# Side-chain swaps in a nanobody modelled against a polyketide cyclase/dehydrase

Target, a polyketide cyclase/dehydrase from Cyanophyceae: MNAAEQVTDFQLASKIAAVVNLFRSKFPDAKADMKPWANDPDTREWMDPDSIDIGFHLPGWSPRFQSRSILVQIRFYRDPLEASHRAIGIDVAGFTHQGEQWRFSTVGNWEFEGRAQPKEAIADQLREFCRQSFDLFNAETPA

Starting nanobody (VHH): DVQLQASGGGSVQAGGSLRLSCVASQNLGYSWGFGWYRQVPGSQRERVALIVRGVTFYAGSVEGRFTISRDNAKNSIYLQMNNLKPEDSAVYYCRAEGLDSYWGQGTQVTVSS

Backbone model:
């Protein structure tokens, strides 16, 4: 679901901000979008309630990224006995107006899958981003 | 103890603009979050905008119209409110949160149709 709609307190906002700032430190031309999904009934029905979704828009279609936009999904499992969100993984996916072009999932096989793939230098940065984001989001010490 | 002083409220007609300011009595670190909240009598305080580590978050009702910002040199946070509507009328409160949590006093915003 959109990150903008899932922010309930400053602690969660701080964790999301750390992930956003990490992405932009690696890809400074990207523009963050806390509401990447349209707010209509059909889109809401298909959104994953157990993910925090953040969009990153490139200046235009990028041959290095093989996309125009990057969707970052912080995947979590909500334990009914715990109030805190603990991420189980990070997904990144590349999008164009034709939809999802590729996806990389840390809860999967740690490989890029789809009809395209980012250039290796970008793919390496995205892998490192996912690794670092997981650690930042799950840090037990307040920032 | 940190004091937050909110100001900039007032009366304006629909479609108008206002800029709220909140000055902290001391410099708060980069990791501190800041926010603007609003309250209509008889209701709970509603989150309007947050800024944390340079990343901004907005309530859906104000997105595209309001902008939160922070000026560390002036120990200040701001809320630029454009295209104001009568439903934006409320008492606005600033908040700082980090190791502790602080509230400012309210500043009244009144938007007439």
């Amino acid at each position: 679901m959109n990150a903008a709609e899932q922010v309930t307190d400053f602690q969660l906002a701080s964790k999301i901000a750390a992930v956003v700032n990490l992405f932009r430190s690696k890809f400074p031309d990207a523009k963050a979008d806390m509401k990447p999904w349209a707010n209509d009934p059909d889109t809401r029905e298909w959104m994953d309630p157990d993910s925090i979704d953040i969009g990153f828009h490139l200046p235009g279609w990028s041959p290095r990224f093989q996309s125009r936009s990057i969707l970052v999904q912080i995947r979590f499992y909500r334990d009914p006995l715990e109030a805190s969100h603990r991420a189980i993984g990070i997904d990144v996916a590349g999008f164009t107006h034709q939809g999802e072009q590729w996806r990389f999932s840390t809860v999967g096989n740690w490989e890029f899958e789809g009809r395209a793939q980012p250039k290796e230098a970008i793919a390496d940065q995205l892998r490192e981003f996912c690794r670092q984001s997981f650690d930042l989001f799950n840090a037990e010490t307040p920032a | 103890d940190v004091q937050l002083q909110a100001s900039g409220g007032g009366s304006v007609q629909a479609g108008g603009s206002l800029r709220l300011s909140c000055v902290a009595s001391q410099n708060l670190g980069y990791s501190w979050g800041f926010g603007w909240y609003r309250q209509v009598p008889g209701s709970q305080r509603e989150r309007v905008a947050l800024i944390v580590r340079g990343v901004t978050f907005y309530a859906g009702s104000v997105e595209g119209r309001f902008t939160i910002s922070r000026d560390n040199a002036k120990n200040s946070i701001y809320l630029q409110m454009n295209n104001l509507k009568p439903e934006d009328s409320a008492v606005y409160y600033c908040r700082a949160e980090g190791l502790d949590s602080y509230w400012g006093q309210g500043t009244q915003v009144t938007v007439s149709s």

Residues are numbered sequentially along each chain, not by an antibody scheme. The target site comprises a helical face bearing Phe10, Ala13, Ser14, Ile16, Ala17, Val20 and Asn21, together with loop residues including Val7 and Met34. The binder covers it mainly with CDR2, while CDR3 meets target Phe10 and framework Arg47 hydrogen-bonds to the backbone of target Val7. All structures and binding effects described here are computed, not measured.

Each step modifies the parent sequence, the best design up to that point.

## Step 1: G35V/F57W

Binder Gly35, in CDR1, grazes target Phe10, and Phe57, in CDR2, rests against target Val7, Ala13, Ile16 and Met34. G35V/F57W is predicted to weaken binding greatly and is discarded. No reliable complex emerges. Both swaps add bulk, so crowding is plausible, but neither can be singled out.

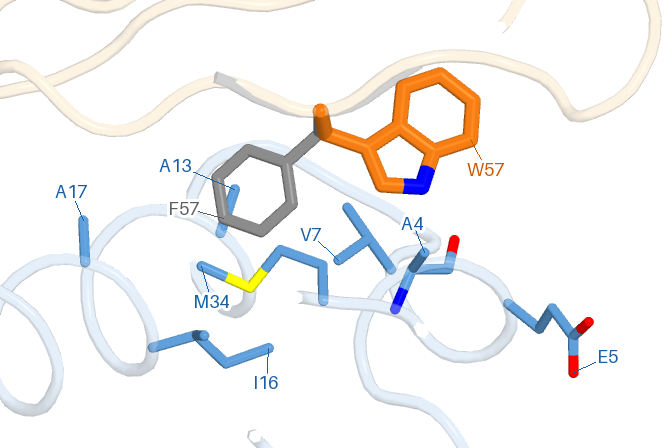
F57W overlaid on the parent pose near target Val7, Ala13, Ile16 and Met34, with the old side chain gray, the new one orange and target residues blue. Dashes in these pictures mark polar contacts in a single prediction; the discussion ignores those that don't recur across predictions.

## Step 2: F34R/V52H

Binder Phe34, in CDR1, lies at the edge of target Phe10, while Val52, in CDR2, contacts target Phe10, Ser14 and Ala17. Modelling places F34R/V52H far below the parent sequence, which is retained. The variant cannot be positioned with confidence; its polar side chains may suit this largely nonpolar surface poorly.

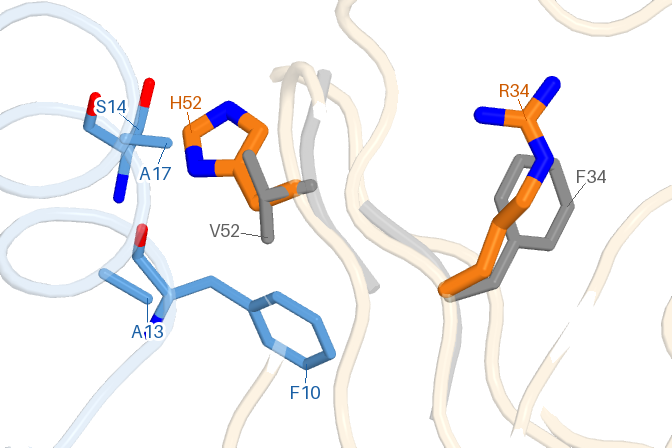
F34R/V52H overlaid on the parent pose, with target Phe10, Ala13, Ser14 and Ala17.

## Step 3: S31R/F34S

In CDR1, Ser31 brushes target Ala143, as Phe34 does target Phe10. Carrying S31R/F34S, the binder is expected to attach more firmly, and this becomes the parent sequence.

The new residues make only marginal contact, Arg31 with target Pro142 and Ala143, and Ser34 with Phe10. Elsewhere, binder Arg53 gains a hydrogen bond to target Ser14 and contact with Ala17, Arg47 moves its hydrogen bond to the backbone of target Ala4, and Val52 leaves Phe10. The benefit may therefore come indirectly, from a resettled interface.

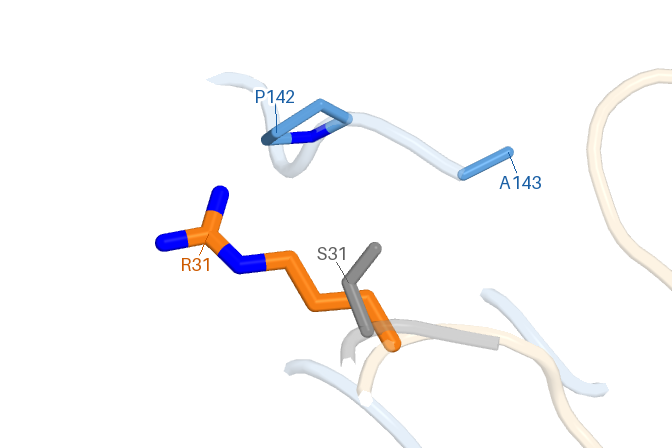
S31R beside target Pro142 and Ala143.

## Step 4: R31W/F57Y

Binder Arg31 skims the target's C-terminus, and Phe57 occupies the hydrophobic patch around target Ile16. Given R31W/F57Y, predicted binding drops sharply, and the parent sequence stands. No dependable binding geometry is found. A tyrosine hydroxyl could be costly to bury in that patch, although Trp31 may also contribute.

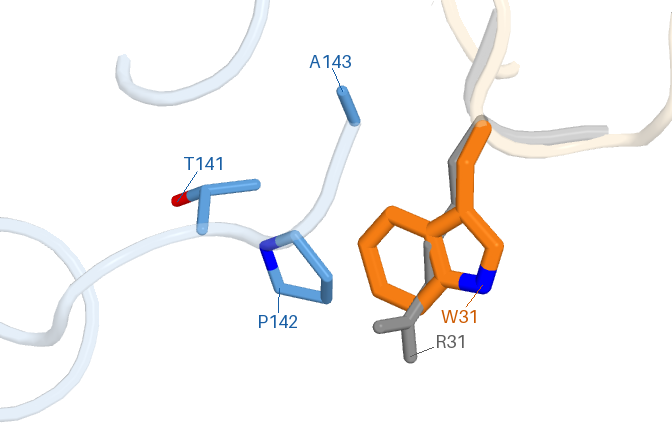
R31W overlaid on the parent pose near target Thr141, Pro142 and Ala143.

## Step 5: R53D/E97Q

Binder Arg53, in CDR2, contacts target Ala17 and hydrogen-bonds to Ser14 and, through its backbone, to Asn21. Glu97, in CDR3, lies against target Phe10. R53D/E97Q strengthens predicted binding and is carried forward.

Asp53 gives up Ser14 and Ala17 but adds a side-chain hydrogen bond to Asn21 alongside the backbone one. Gln97 stays on Phe10, binder Leu50 gains target Thr8, and Val52 settles against Phe10 and Ala17. A short hydrogen-bonding residue may seat CDR2 better, and a neutral amide may suit the aromatic ring, but the two effects are not separated.

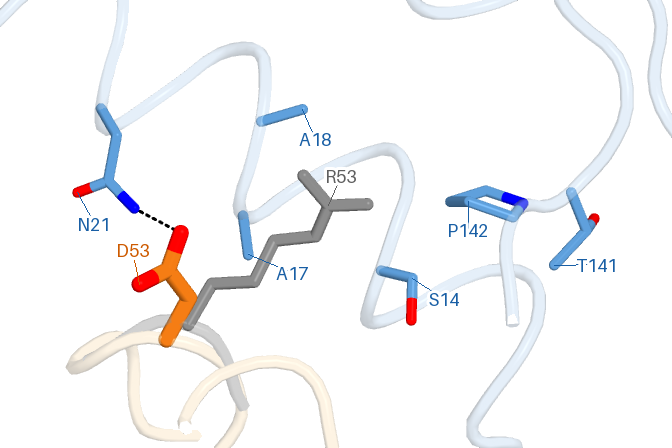
R53D among target residues including Ser14, Ala17 and Asn21.

## Step 6: D53R/V55L

Binder Asp53 bonds to target Asn21, and nearby Val55 covers target Ala17 and Val20. The calculation ranks D53R/V55L far below the parent sequence, and the pair is dropped. The variant's placement is uncertain. Arginine is accommodated at position 53 in earlier designs, so crowding by Leu55 is a reasonable suspicion, along with the loss of aspartate.

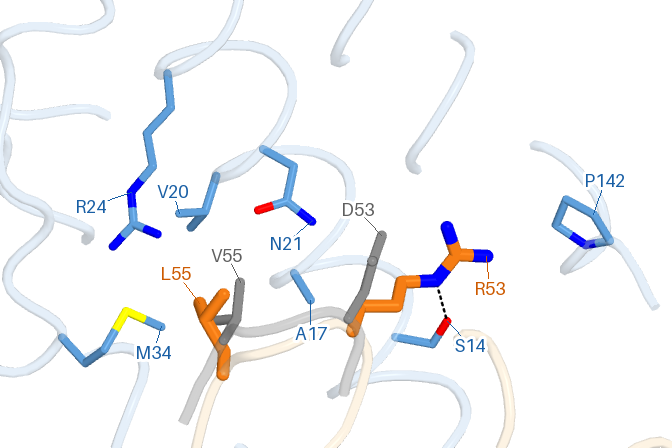
D53R/V55L with target Ser14, Ala17, Val20, Asn21 and Arg24.

## Step 7: L50Y/F57W

Binder Leu50, in CDR2, spans target Thr8, Asp9 and Phe10, next to the patch under Phe57. With L50Y/F57W, the binder is predicted to attach far less firmly, so neither swap is kept. The model settles on no convincing complex. As in step 1, Trp57 accompanies another enlargement, suggesting limited room.

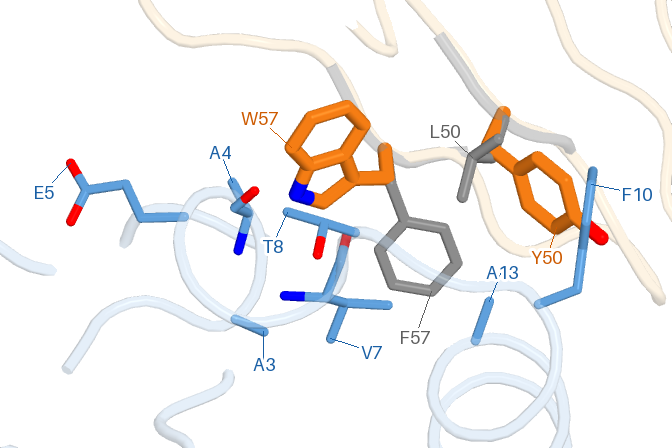
L50Y/F57W overlaid on the parent pose near target Val7, Thr8, Phe10 and Ala13.

## Step 8: S34M/D53L

Binder Ser34 only just reaches target Phe10, whereas Asp53 holds target Asn21 through both backbone and side chain. Computed binding falls steeply with S34M/D53L, leaving the parent sequence in place.

Met34 remains peripheral. Leu53 keeps the backbone bond and contacts target Ala17, but its side chain cannot hydrogen-bond, and binder Leu50 loses Thr8. The added nonpolar contact apparently does not replace the polar link to Asn21.

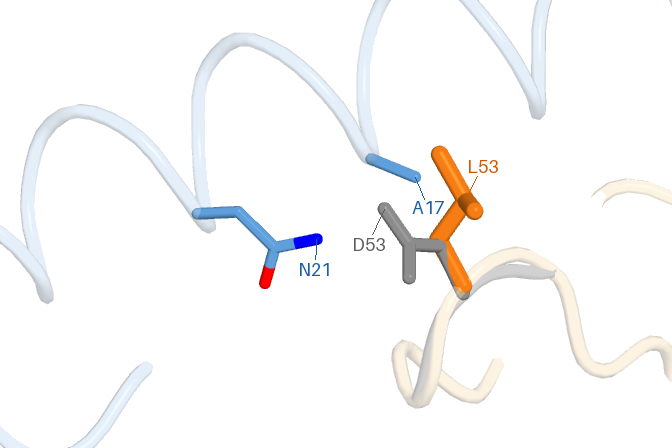
D53L beside target Ala17 and Asn21.

## Step 9: D53E/F57I

Binder Asp53 pairs with target Asn21, and Phe57 lies over target Val7, Ala13, Ile16 and Met34. D53E/F57I greatly weakens modelled binding and is set aside. The new contacts cannot be assigned reliably. Although charge and hydrophobicity are conserved, glutamate is longer and isoleucine lacks a flat ring, so shape may matter at either position.

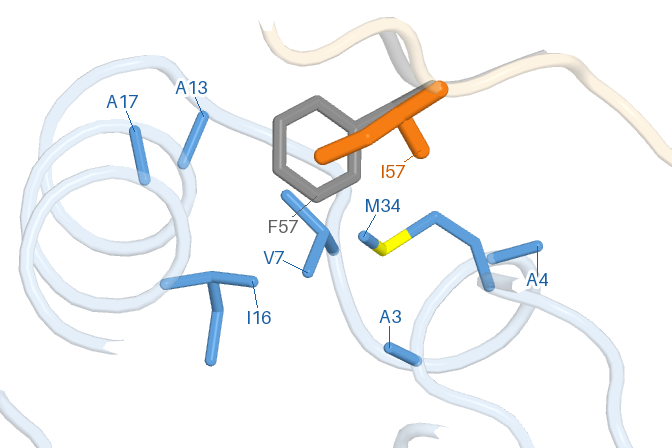
F57I with target Val7, Ala13, Ile16 and Met34.

## Step 10: S34A/R95M

Binder Ser34 borders target Phe10, and Arg95, in CDR3, presses against it. The prediction puts S34A/R95M far below the parent sequence, which continues unchanged. Ala34 has no persistent contact, Met95 only grazes Phe10, and binder Leu50 loses Thr8. Poorer coverage of the target's ring is one possible cause.

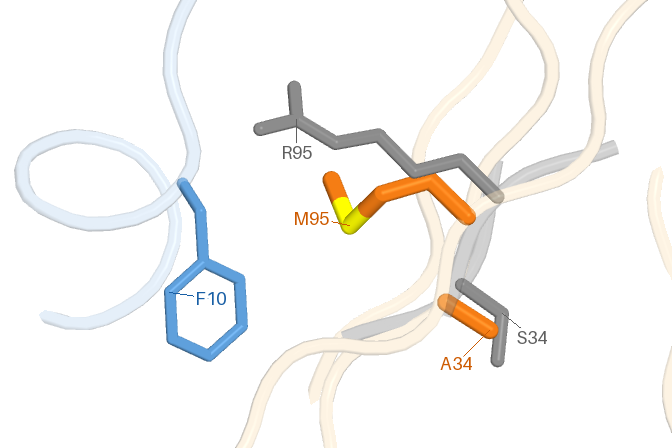
S34A/R95M around target Phe10.

## Step 11: R31K/R95Q

In the current parent, binder Arg31 has no lasting target contact, while Arg95 meets target Phe10. Carrying R31K/R95Q, the binder is expected to attach about as firmly, and the pair is not adopted.

Lys31 remains free, Gln95 preserves the Phe10 contact, and binder Tyr37 gains a hydrogen bond to the backbone of target Thr8. Contact with the ring seems more important at position 95 than positive charge.

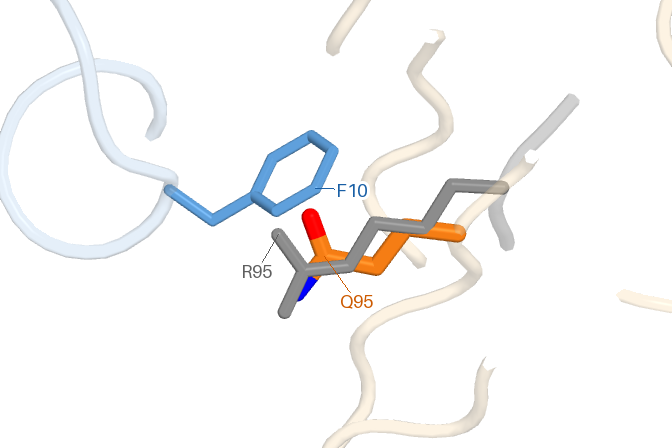
R95Q beside target Phe10.

## Step 12: L50V/T56E

Binder Leu50 lies along target Thr8, Asp9 and Phe10, and Thr56, also in CDR2, brushes target Met34. Given L50V/T56E, predicted binding drops heavily, and both swaps are rejected. Val50 reaches only Phe10, while Glu56 stays at the margin of Met34. The shorter residue's lost loop contacts probably matter, though the added charge could too.

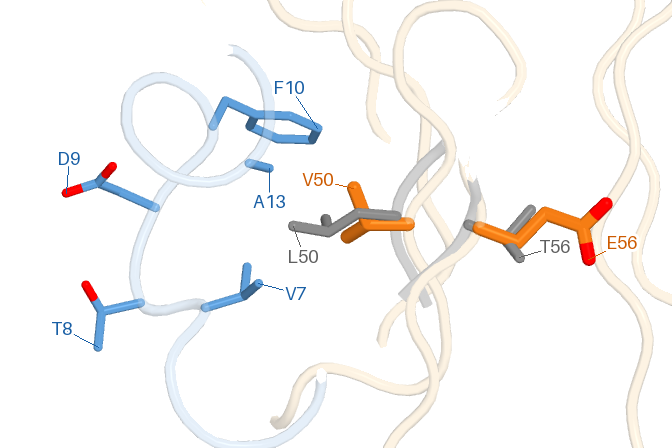
L50V/T56E with target Val7, Thr8, Asp9, Phe10 and Ala13.

## Step 13: D53T/L99M

Binder Asp53 engages target Asn21, and Leu99, in CDR3, has no stable target partner. D53T/L99M leaves predicted binding essentially unchanged, and the parent sequence is kept.

Thr53 reproduces the backbone and side-chain bonds to Asn21, and Met99 stays unengaged. This supports a preference for a short polar residue at position 53, charged or not. Binder Leu50 again loses Thr8, so that loss alone is unlikely to explain steps 8 and 10.

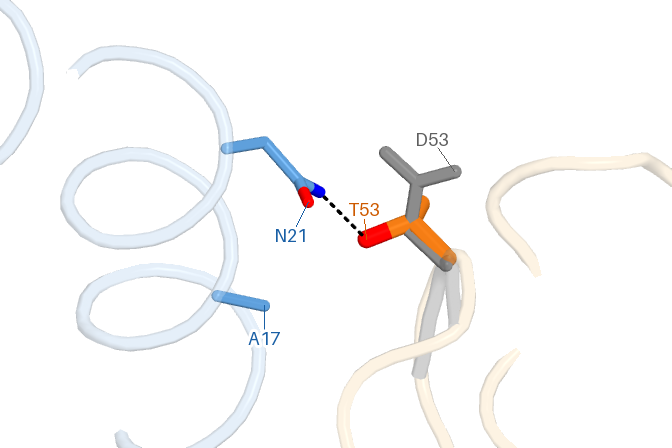
D53T beside target Ala17 and Asn21.

## Step 14: L50A/Y58M

Binder Leu50 covers target Thr8 through Phe10, and Tyr58, in CDR2, lightly contacts target Ala4. Modelling places L50A/Y58M far below the parent sequence, and it is not retained. No trustworthy arrangement results. Alanine removes most of the leucine's packing surface, a likely cost in view of step 12, although Met58 is not tested alone.

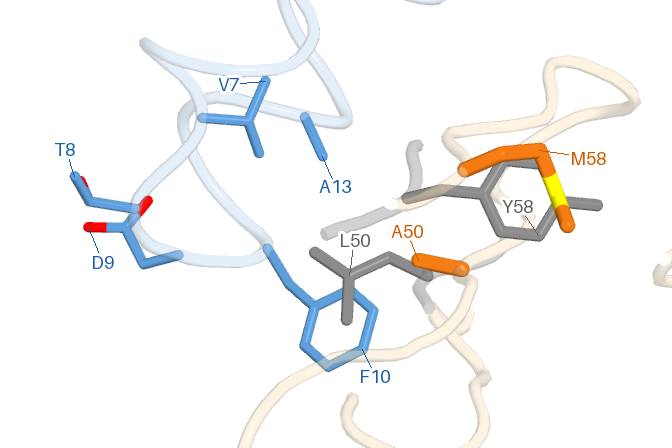
L50A/Y58M with target Val7, Thr8, Asp9, Phe10 and Ala13.

## Step 15: L99S/D100G

Neither Leu99 nor Asp100, both in the binder's CDR3, touches the target consistently. With L99S/D100G, the binder is predicted to attach more firmly, and both swaps are kept. Ser99 and Gly100 also lack lasting contacts, so the contacts do not explain the gain.

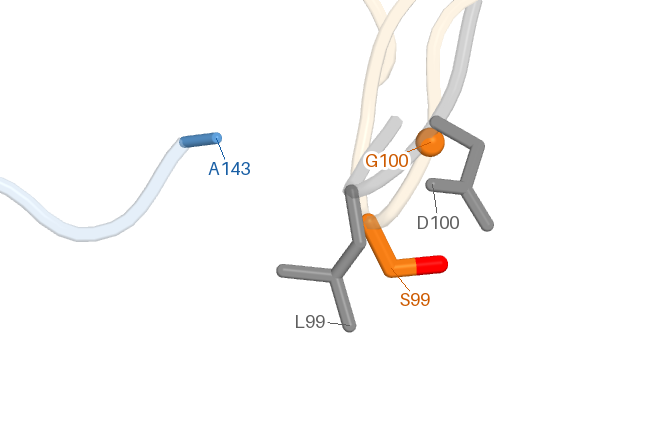
L99S/D100G with target Ala143.

## S31R/F34S/R53D/E97Q/L99S/D100G

The best design combines steps 3, 5 and 15: DVQLQASGGGSVQAGGSLRLSCVASQNLGYRWGSGWYRQVPGSQRERVALIVDGVTFYAGSVEGRFTISRDNAKNSIYLQMNNLKPEDSAVYYCRAQGSGSYWGQGTQVTVSS

Its predicted binding is far better than that of the starting nanobody, and its interface is modelled with moderate confidence. Framework residues contribute as well: Arg47 bonds to the backbone of target Ala4 and rests on Thr8, and Glu63 forms a salt bridge with target Lys35.

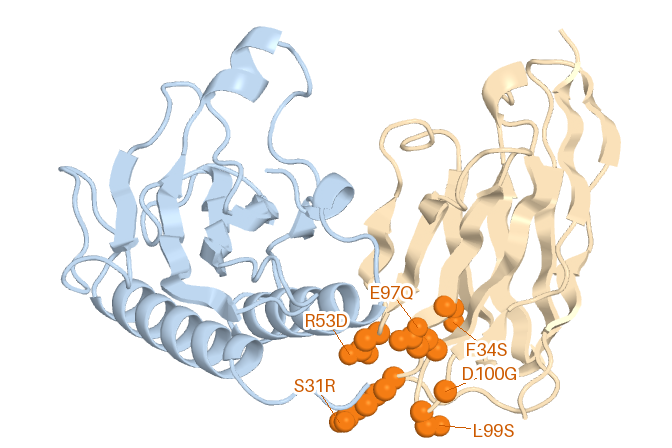
The final complex, with the target pale blue, the binder pale orange and side chains that differ from the start as orange spheres.

## What the target wants from a binder

Because all swaps come in pairs, preferences at single positions are inferred. The predictions favor a closely fitted hydrophobic CDR2: Leu50 along target Thr8 to Phe10, compact valines at 52 and 55 against the helix, and Phe57 on the patch of target Val7, Ala13, Ile16 and Met34. They also favor aspartate or threonine at binder position 53 to hydrogen-bond with target Asn21, and side chains that keep target Phe10 covered, namely arginine or glutamine at 95 and glutamine at 97. Small residues at binder positions 34, 99 and 100 accompany gains, though at 34 this holds for serine and not alanine.

The predictions argue against resizing Leu50, replacing Phe57, enlarging Val52 or Val55, giving up the side-chain bond to Asn21, or loosening contact with Phe10.